The target was a PEP-utilising enzyme mobile domain-containing protein from an Acidimicrobiaceae bacterium, possibly a single domain of it. The starting design was a 71-residue minibinder with two helices, and it could not be placed on the target with any confidence.

Target sequence: MEQIGRGDPTYEFGTARGTWRRLEGPGDVLDLMDRGAEGIVAVIRDAGATFLSPIFDELAGVVCTGGTIRSHIGIVSREFRVPGVIAADLSSEPPDGTLVELDGATGTVTRIEP

Starting design: QEEYEEEEGDSKFINFIVVFLFELYDLLTLILRLLSRKFPGYSRFIRRLIRELRDILRRFLREYRDRRRRQ

The two are predicted to dock like this:
């Protein structure tokens, strides 16, 4: 297992696993609305972003490289109980499709390999 | 110059409309989900309503994307 980043967990969710998916805006979300977002860890830059809203409750988790736990993404993560790591400092970024794990106690993001 | 400003203004206006629709959707579904938790007897109806709102948003975004492709 390789740690790829660390941030502030949005609440104490234990651990959560999902498939890394970088999302940059509304266009990326439309594809997920059509295909479904189950099992995806959405990775975004803007903690105030609302474009995740239509798929948010389907997500396995969210990782945001900006903001604070009081930001919009932090608020909705807590309200919908979707695991989140915010203000993440990523030392590396794996390709989309990589299985990752979020730790709700430490805020670490790790790459899971067989 | 004026032509360039109108094109930039249109792009910013379109982005504003898209952001506004997502913000409105986010707010409405948050309220509806909170109501569903407080009144579990209505949860099926509320989930259906959220699905309908999501479908409306999807149709708008798809039509918008399709028009951009036809240019």
């Amino acid at each position: 297992m390789e740690q790829i980043g660390r941030g502030d967990p949005t609440y104490e969710f234990g651990t959560a696993r999902g498939t890394w998916r970088r999302l940059e805006g509304p266009g990326d979300v439309l594809d997920l609305m059509d295909r479904g977002a189950e099992g995806i860890v959405a990775v975004i830059r803007d903690a105030g972003a609302t474009f995740l809203s239509p798929i948010f409750d389907e997500l396995a988790g969210v990782v945001c490289t900006g903001g604070t736990i009081r930001s919009h993404i932090g608020i909705v993560s807590r309200e919908f109980r979707v695991p989140g790591v915010i203000a993440a400092d990523l030392s590396s970024e794996p390709p989309d499709g990589t299985l990752v794990e979020l730790d709700g106690a430490t805020g670490t993001v790790t790459r899971i390999e067989p | 110059q004026e032509e360039y400003e109108e094109e930039e203004g249109d792009s910013k206006f379109i982005n504003f409309i898209v952001v506004f629709l997502f913000e409105l959707y986010d707010l409405l579904t948050l309220i509806l989900r909170l109501l569903s938790r407080k009144f579990p007897g209505y949860s099926r109806f509320i989930r259906r309503l959220i699905r309908e709102l999501r479908d409306i948003l999807r149709r708008f975004l798809r039509e918008y994307r399709d028009r951009r492709r036809r240019q």

Nothing was measured in the laboratory: all structures and outcomes were computed. Each round mutated the best design so far, called the template, and compared the variant with it.

## Round 1: R65L

R65L was predicted to stabilize the complex and gave the new template. The binder now adopted a defined pose, with Leu65 of its second helix resting against target Leu30. Replacing a flexible, charged side chain with a compact hydrophobic one probably suited this nonpolar spot.

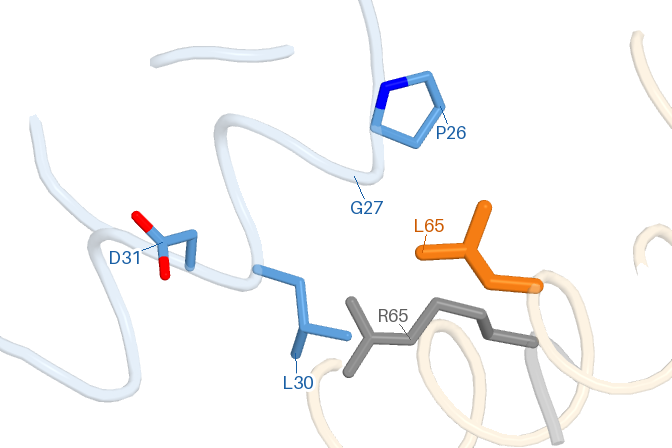
R65L near target Pro26, Gly27, Leu30 and Asp31, with the old side chain gray, the new one orange and target residues blue. In every panel, a dashed line is a polar contact in that particular model; the text follows the consensus of the predictions, so the two can differ.

## Round 2: E23D + L34F + R58L

This combination was predicted to weaken binding and was discarded. In the first helix, Asp23 hydrogen-bonded to target Thr50, which Glu23 had leaned against, while Phe34 only grazed target Glu79. In the second, Leu58 kept contact with target Met33 and reached Pro54, but gave up the arginine's contact with target Leu30 and its salt bridge to Asp34. Losing that charge pair was a plausible cause, although R58L was not tested alone.

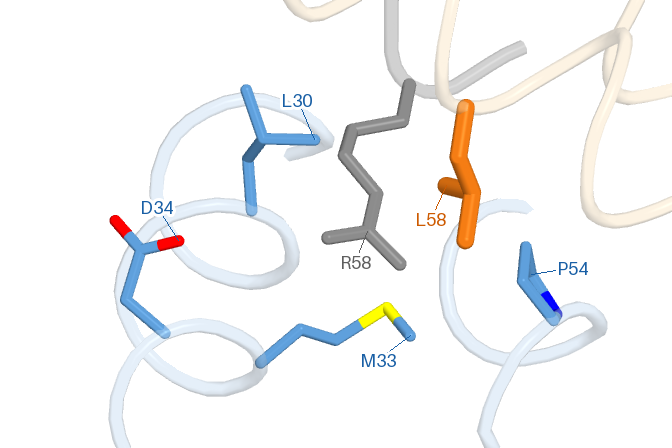
R58L with target Leu30, Met33, Asp34 and Pro54.

## Round 3: D26E + L30F

Together, these first-helix mutations were predicted to boost binding, and both were carried forward. Asp26 had hydrogen-bonded to target Ser53; the longer Glu26 still lay against that serine but bonded to target His72. Phe30 made firmer contact with target Glu79 than the leucine had. Extra reach at either position may have outweighed the loss of a salt bridge between binder Arg33 and target Asp57.

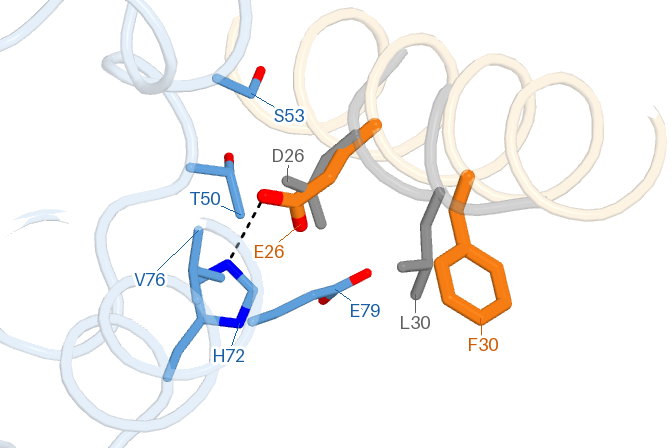
D26E + L30F with target Thr50, Ser53, His72, Val76 and Glu79.

## Round 4: Q1N

Q1N was predicted to leave binding essentially unchanged and was not kept. Neither amide side chain, at the binder's N-terminus, made a lasting target contact. The salt bridge from binder Arg33 to target Asp57 returned without evident benefit.

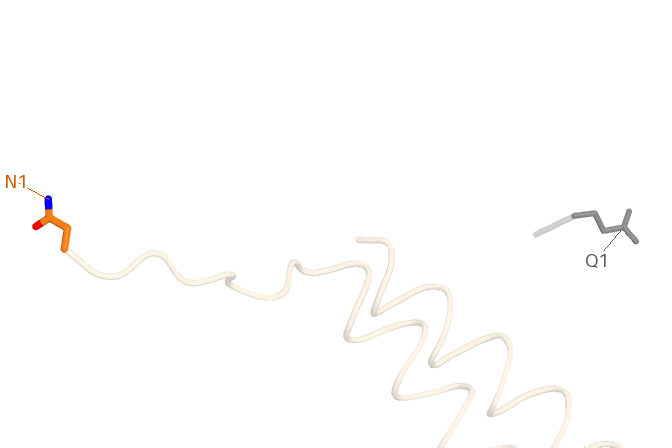
Q1N, with the old binder laid onto the new pose and no target residue close enough to draw.

## Round 5: V19H + R62Y

The pair was predicted to diminish binding, so the template stayed. His19, like the valine before it, only brushed target Thr50. In the second helix, Tyr62 lay against target Leu30 but could not replace the arginine's salt bridge to target Asp34. As in round 2, a setback accompanied the removal of a positive charge beside this aspartate.

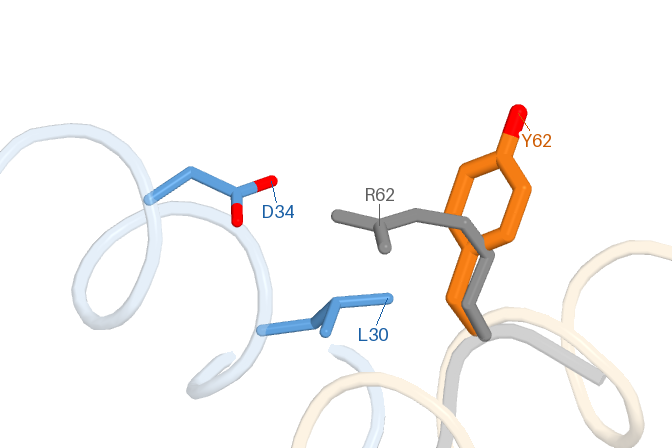
R62Y with target Leu30 and Asp34.

## Round 6: Y25H + R33Y + R62Y

These mutations were predicted to destabilize the complex severely and were dropped. The variant had no reliable pose. In the template, Tyr25 had covered target Ser53 and Pro54, Arg33 had lain along target Phe80, and Arg62 had paired with target Asp34. R62Y had not abolished the pose in round 5, so altering the first-helix contacts probably added to the damage.

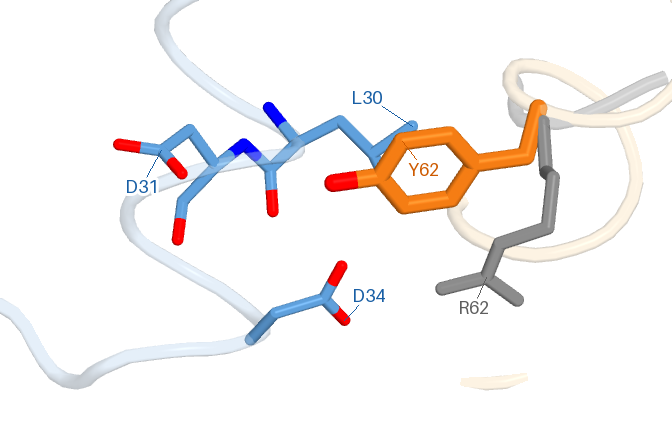
R62Y near target Leu30, Asp31 and Asp34, with the variant laid onto the earlier design's pose.

## Round 7: N15D + R54K + L57F

Binding was predicted to weaken with this set, and it was rejected. Binder position 15 stayed off the interface. In the second helix, Lys54 reproduced the arginine's contacts with the target: packing with Met33, a hydrogen bond to the Pro54 backbone and a salt bridge to Glu58. Phe57 met target Pro54, as the leucine had. Binder Leu65 lost touch with target Gly27, but new salt bridges formed elsewhere, so the contacts gave no clear explanation.

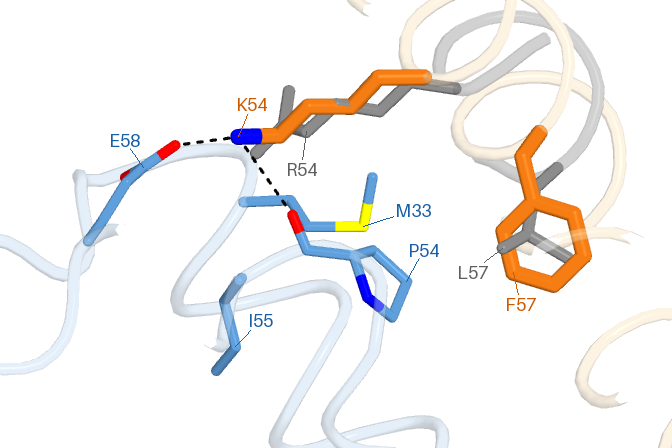
R54K + L57F with target Met33, Pro54, Ile55 and Glu58.

## Round 8: Y4S + N15D + R59Q

These mutations had no appreciable predicted effect on binding and were not retained. None of the positions engaged the target before or after. The tolerance of N15D here made it a less likely culprit in round 7.

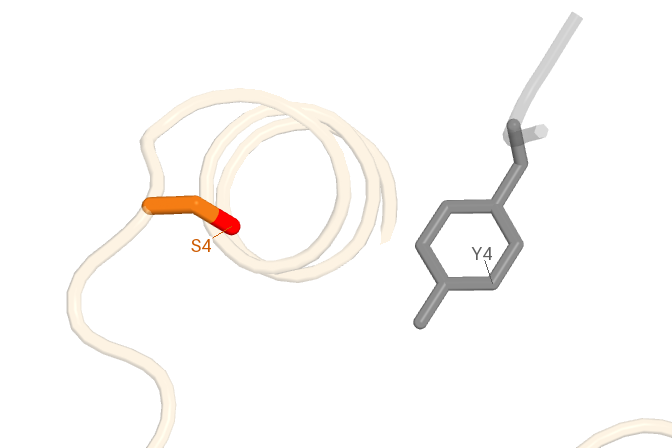
Y4S, with the old binder laid onto the new pose and no target residue near enough to show.

## Round 9: V18I + F45E + R54K

This trio was predicted to strengthen binding greatly and became the template. In the first helix, the larger Ile18 settled against target Pro26, which the valine had only skimmed. Lys54 kept the arginine's interactions and added packing with target Pro54, while position 45 remained out of contact. Elsewhere, binder Leu57 reached target Met33, binder Arg58 hydrogen-bonded to that methionine's backbone, and binder Leu65 shifted from target Gly27 to Pro26.

Closer hydrophobic packing may have explained the gain, but no single mutation could be credited. R54K had also been part of the setback in round 7, which suggested that the accompanying mutations mattered.

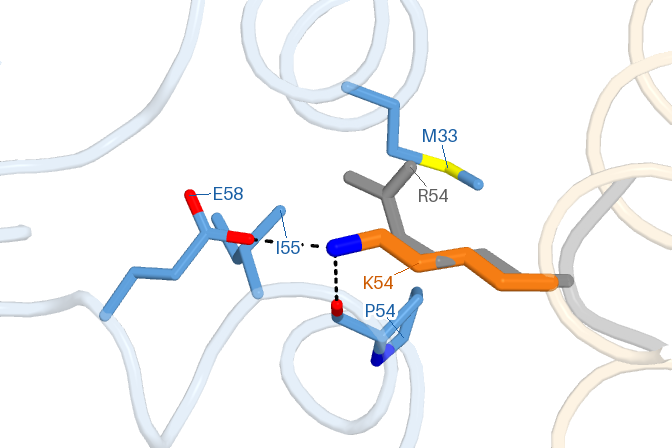
R54K with target Met33, Pro54, Ile55 and Glu58.

## Round 10: V19S + E26K + L65Y

The variant was predicted to diminish binding sharply and was set aside. Lys26 touched target His72, but lacked the glutamate's hydrogen bond to it and its contact with target Ser53. Tyr65 lay over target Pro26 and Gly27, leaving target Leu30 to binder Leu61. Position 19 made no steady contact. The charge reversal, the bulkier ring or both could have been responsible.

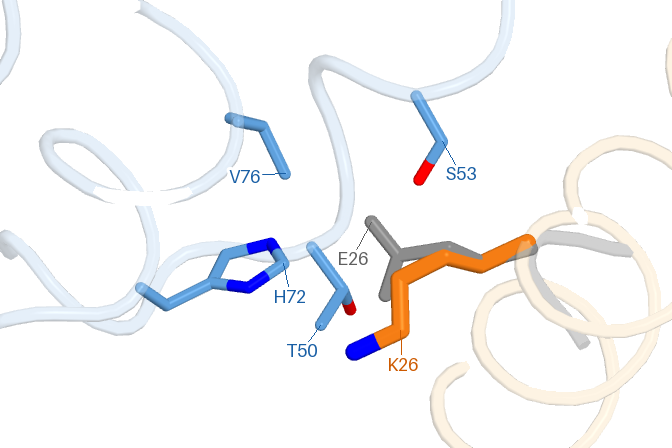
E26K with target Thr50, Ser53, His72 and Val76.

## Round 11: E7S + F60T

Predicted binding held about level with this pair, and the template was unchanged. Neither position contacted the target. Binder Arg58 lost its bonds to target Met33 and Asp34, a sign that these were not individually indispensable.

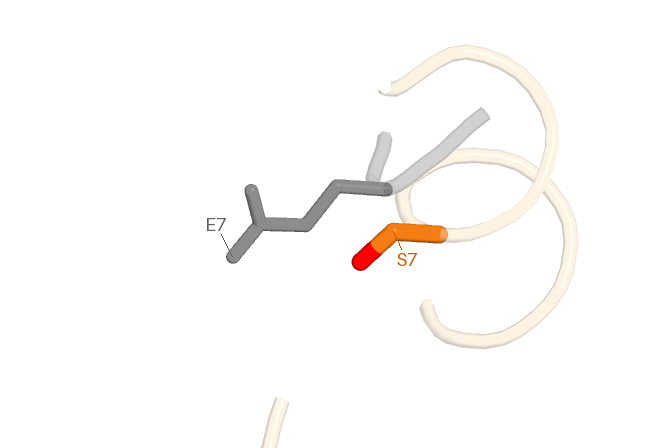
E7S, with no target residue within drawing distance.

## Round 12: G9A + L28R

These first-helix mutations were predicted to destabilize the complex markedly and were discarded. Position 9 stayed clear of the target. Unlike Leu28, Arg28 reached it, forming a salt bridge with Asp57 and touching Phe80, while binder Leu65 slipped from target Pro26 to Gly27. The leucine may have supported the binder's own helix packing, in which case the new contacts came at the expense of its shape.

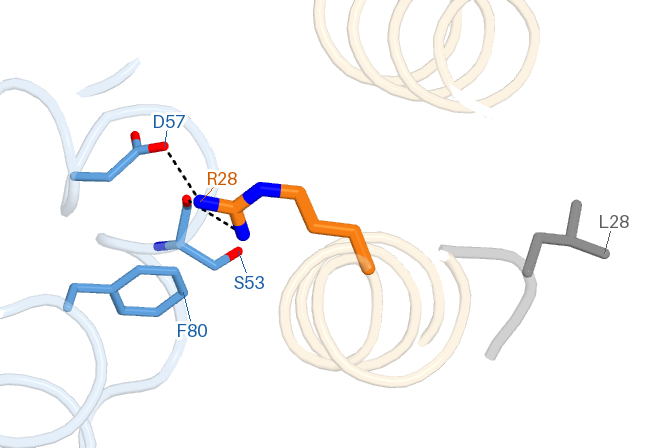
L28R with target Ser53, Asp57 and Phe80, the old binder laid onto the new pose.

## Round 13: L28R + T29I

A large loss of binding was predicted for this pair, which was also dropped. Neither original residue had steadily touched the target, yet the variant could not be confidently placed. A second severe setback involving L28R supported a structural role for the leucine, though T29I may have contributed.

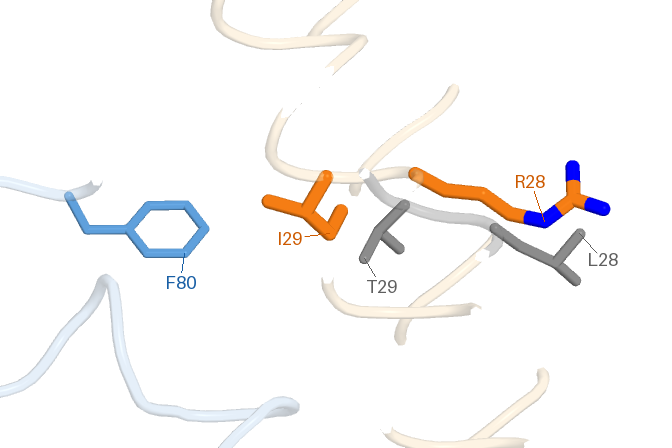
L28R + T29I near target Phe80.

## Round 14: F20A

F20A was predicted to weaken binding and was not kept. Neither side chain contacted the target, so any effect was presumably indirect, perhaps through lost hydrophobic support around the first helix.

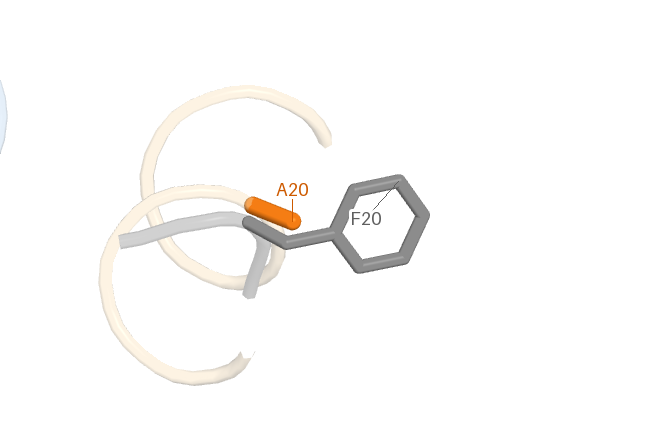
F20A, with no target residue close enough to draw.

## Round 15: R59Q

On its own, R59Q was predicted to diminish binding, and the arginine stayed. This second-helix position made no lasting target contact in either form. The mutation had been tolerated in round 8, alongside others and on an earlier template; the contacts did not explain the difference.

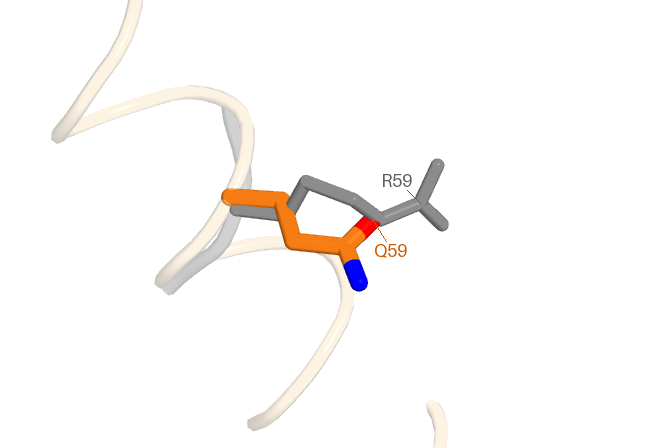
R59Q, with no target residue near enough to show.

## Round 16: E2P

E2P was predicted to make little difference to binding and was not adopted. Position 2 lay outside the interface at the start of the first helix, where proline is usually least disruptive.

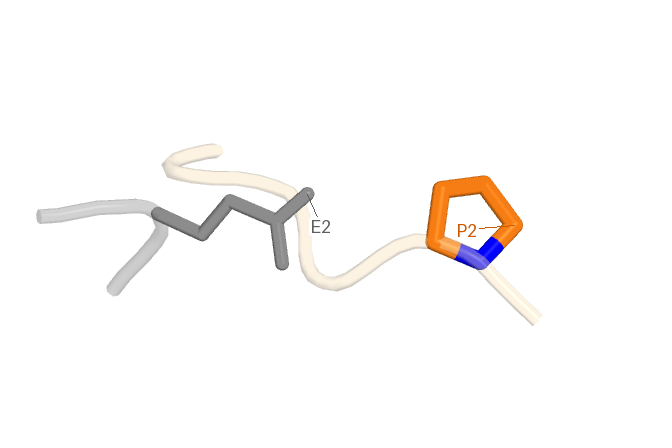
E2P, with the old binder laid onto the new pose and no target residue in drawing range.

## Round 17: G9A + F16A

The predicted stability of the complex scarcely changed, and the template was retained. Both first-helix positions remained free of steady target contacts. The apparent tolerance of G9A pointed further to L28R as the problem in round 12.

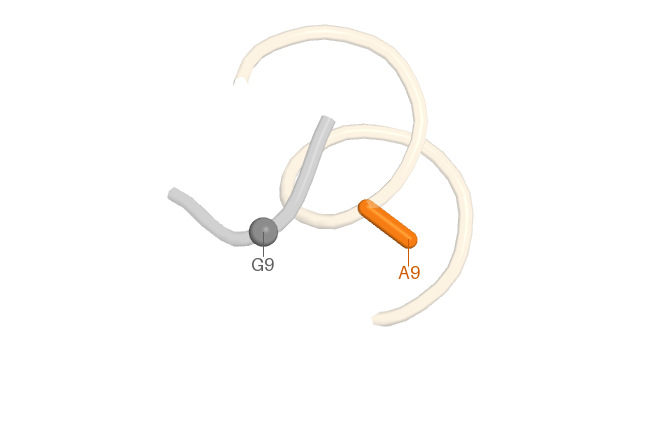
G9A, with no target residue close enough to draw.

## The final design

The best design came from round 9 and carried V18I + D26E + L30F + F45E + R54K + R65L. It had a confident modelled interface and was predicted to bind far better than the starting design.

Final design: QEEYEEEEGDSKFINFIIVFLFELYELLTFILRLLSRKFPGYSREIRRLIRELKDILRRFLREYLDRRRRQ

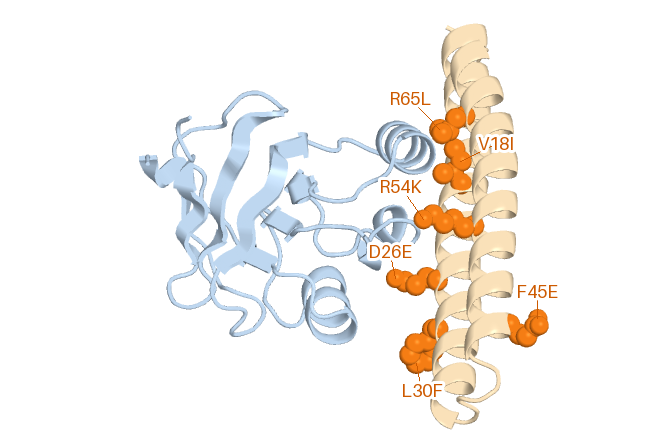
The final complex, with the target pale blue, the binder pale orange and side chains that differ from the start as orange spheres.

## What the target wants from a binder

The predictions favored hydrophobic side chains over the target's nonpolar helical surface. Binder Ile18 and Leu65 covered target Pro26, with Leu65 also meeting Leu30, and binder Leu57 covered target Met33 and Pro54. Binder Phe22, never mutated, spanned target Pro26, Val29, Thr50, Phe51 and Pro54, while the aromatic Tyr25 lay over target Ser53 and Pro54.

Around this patch, they favored long, charged side chains that could also pack. Binder Lys54 paired with target Glu58, and binder Arg58 and Arg62 with target Asp34. Binder Glu26 hydrogen-bonded to target His72, Glu23 rested against target Thr50, and Arg33 against target Phe80.

On the binder, the predictions argued against removing the positive charges at 58 and 62, reversing the charge at 26, or placing larger aromatic rings at 57 and 65, although each was tested only in combination. They also favored keeping Phe20, Leu28 and, less clearly, Arg59, even though these made no steady contact with the target.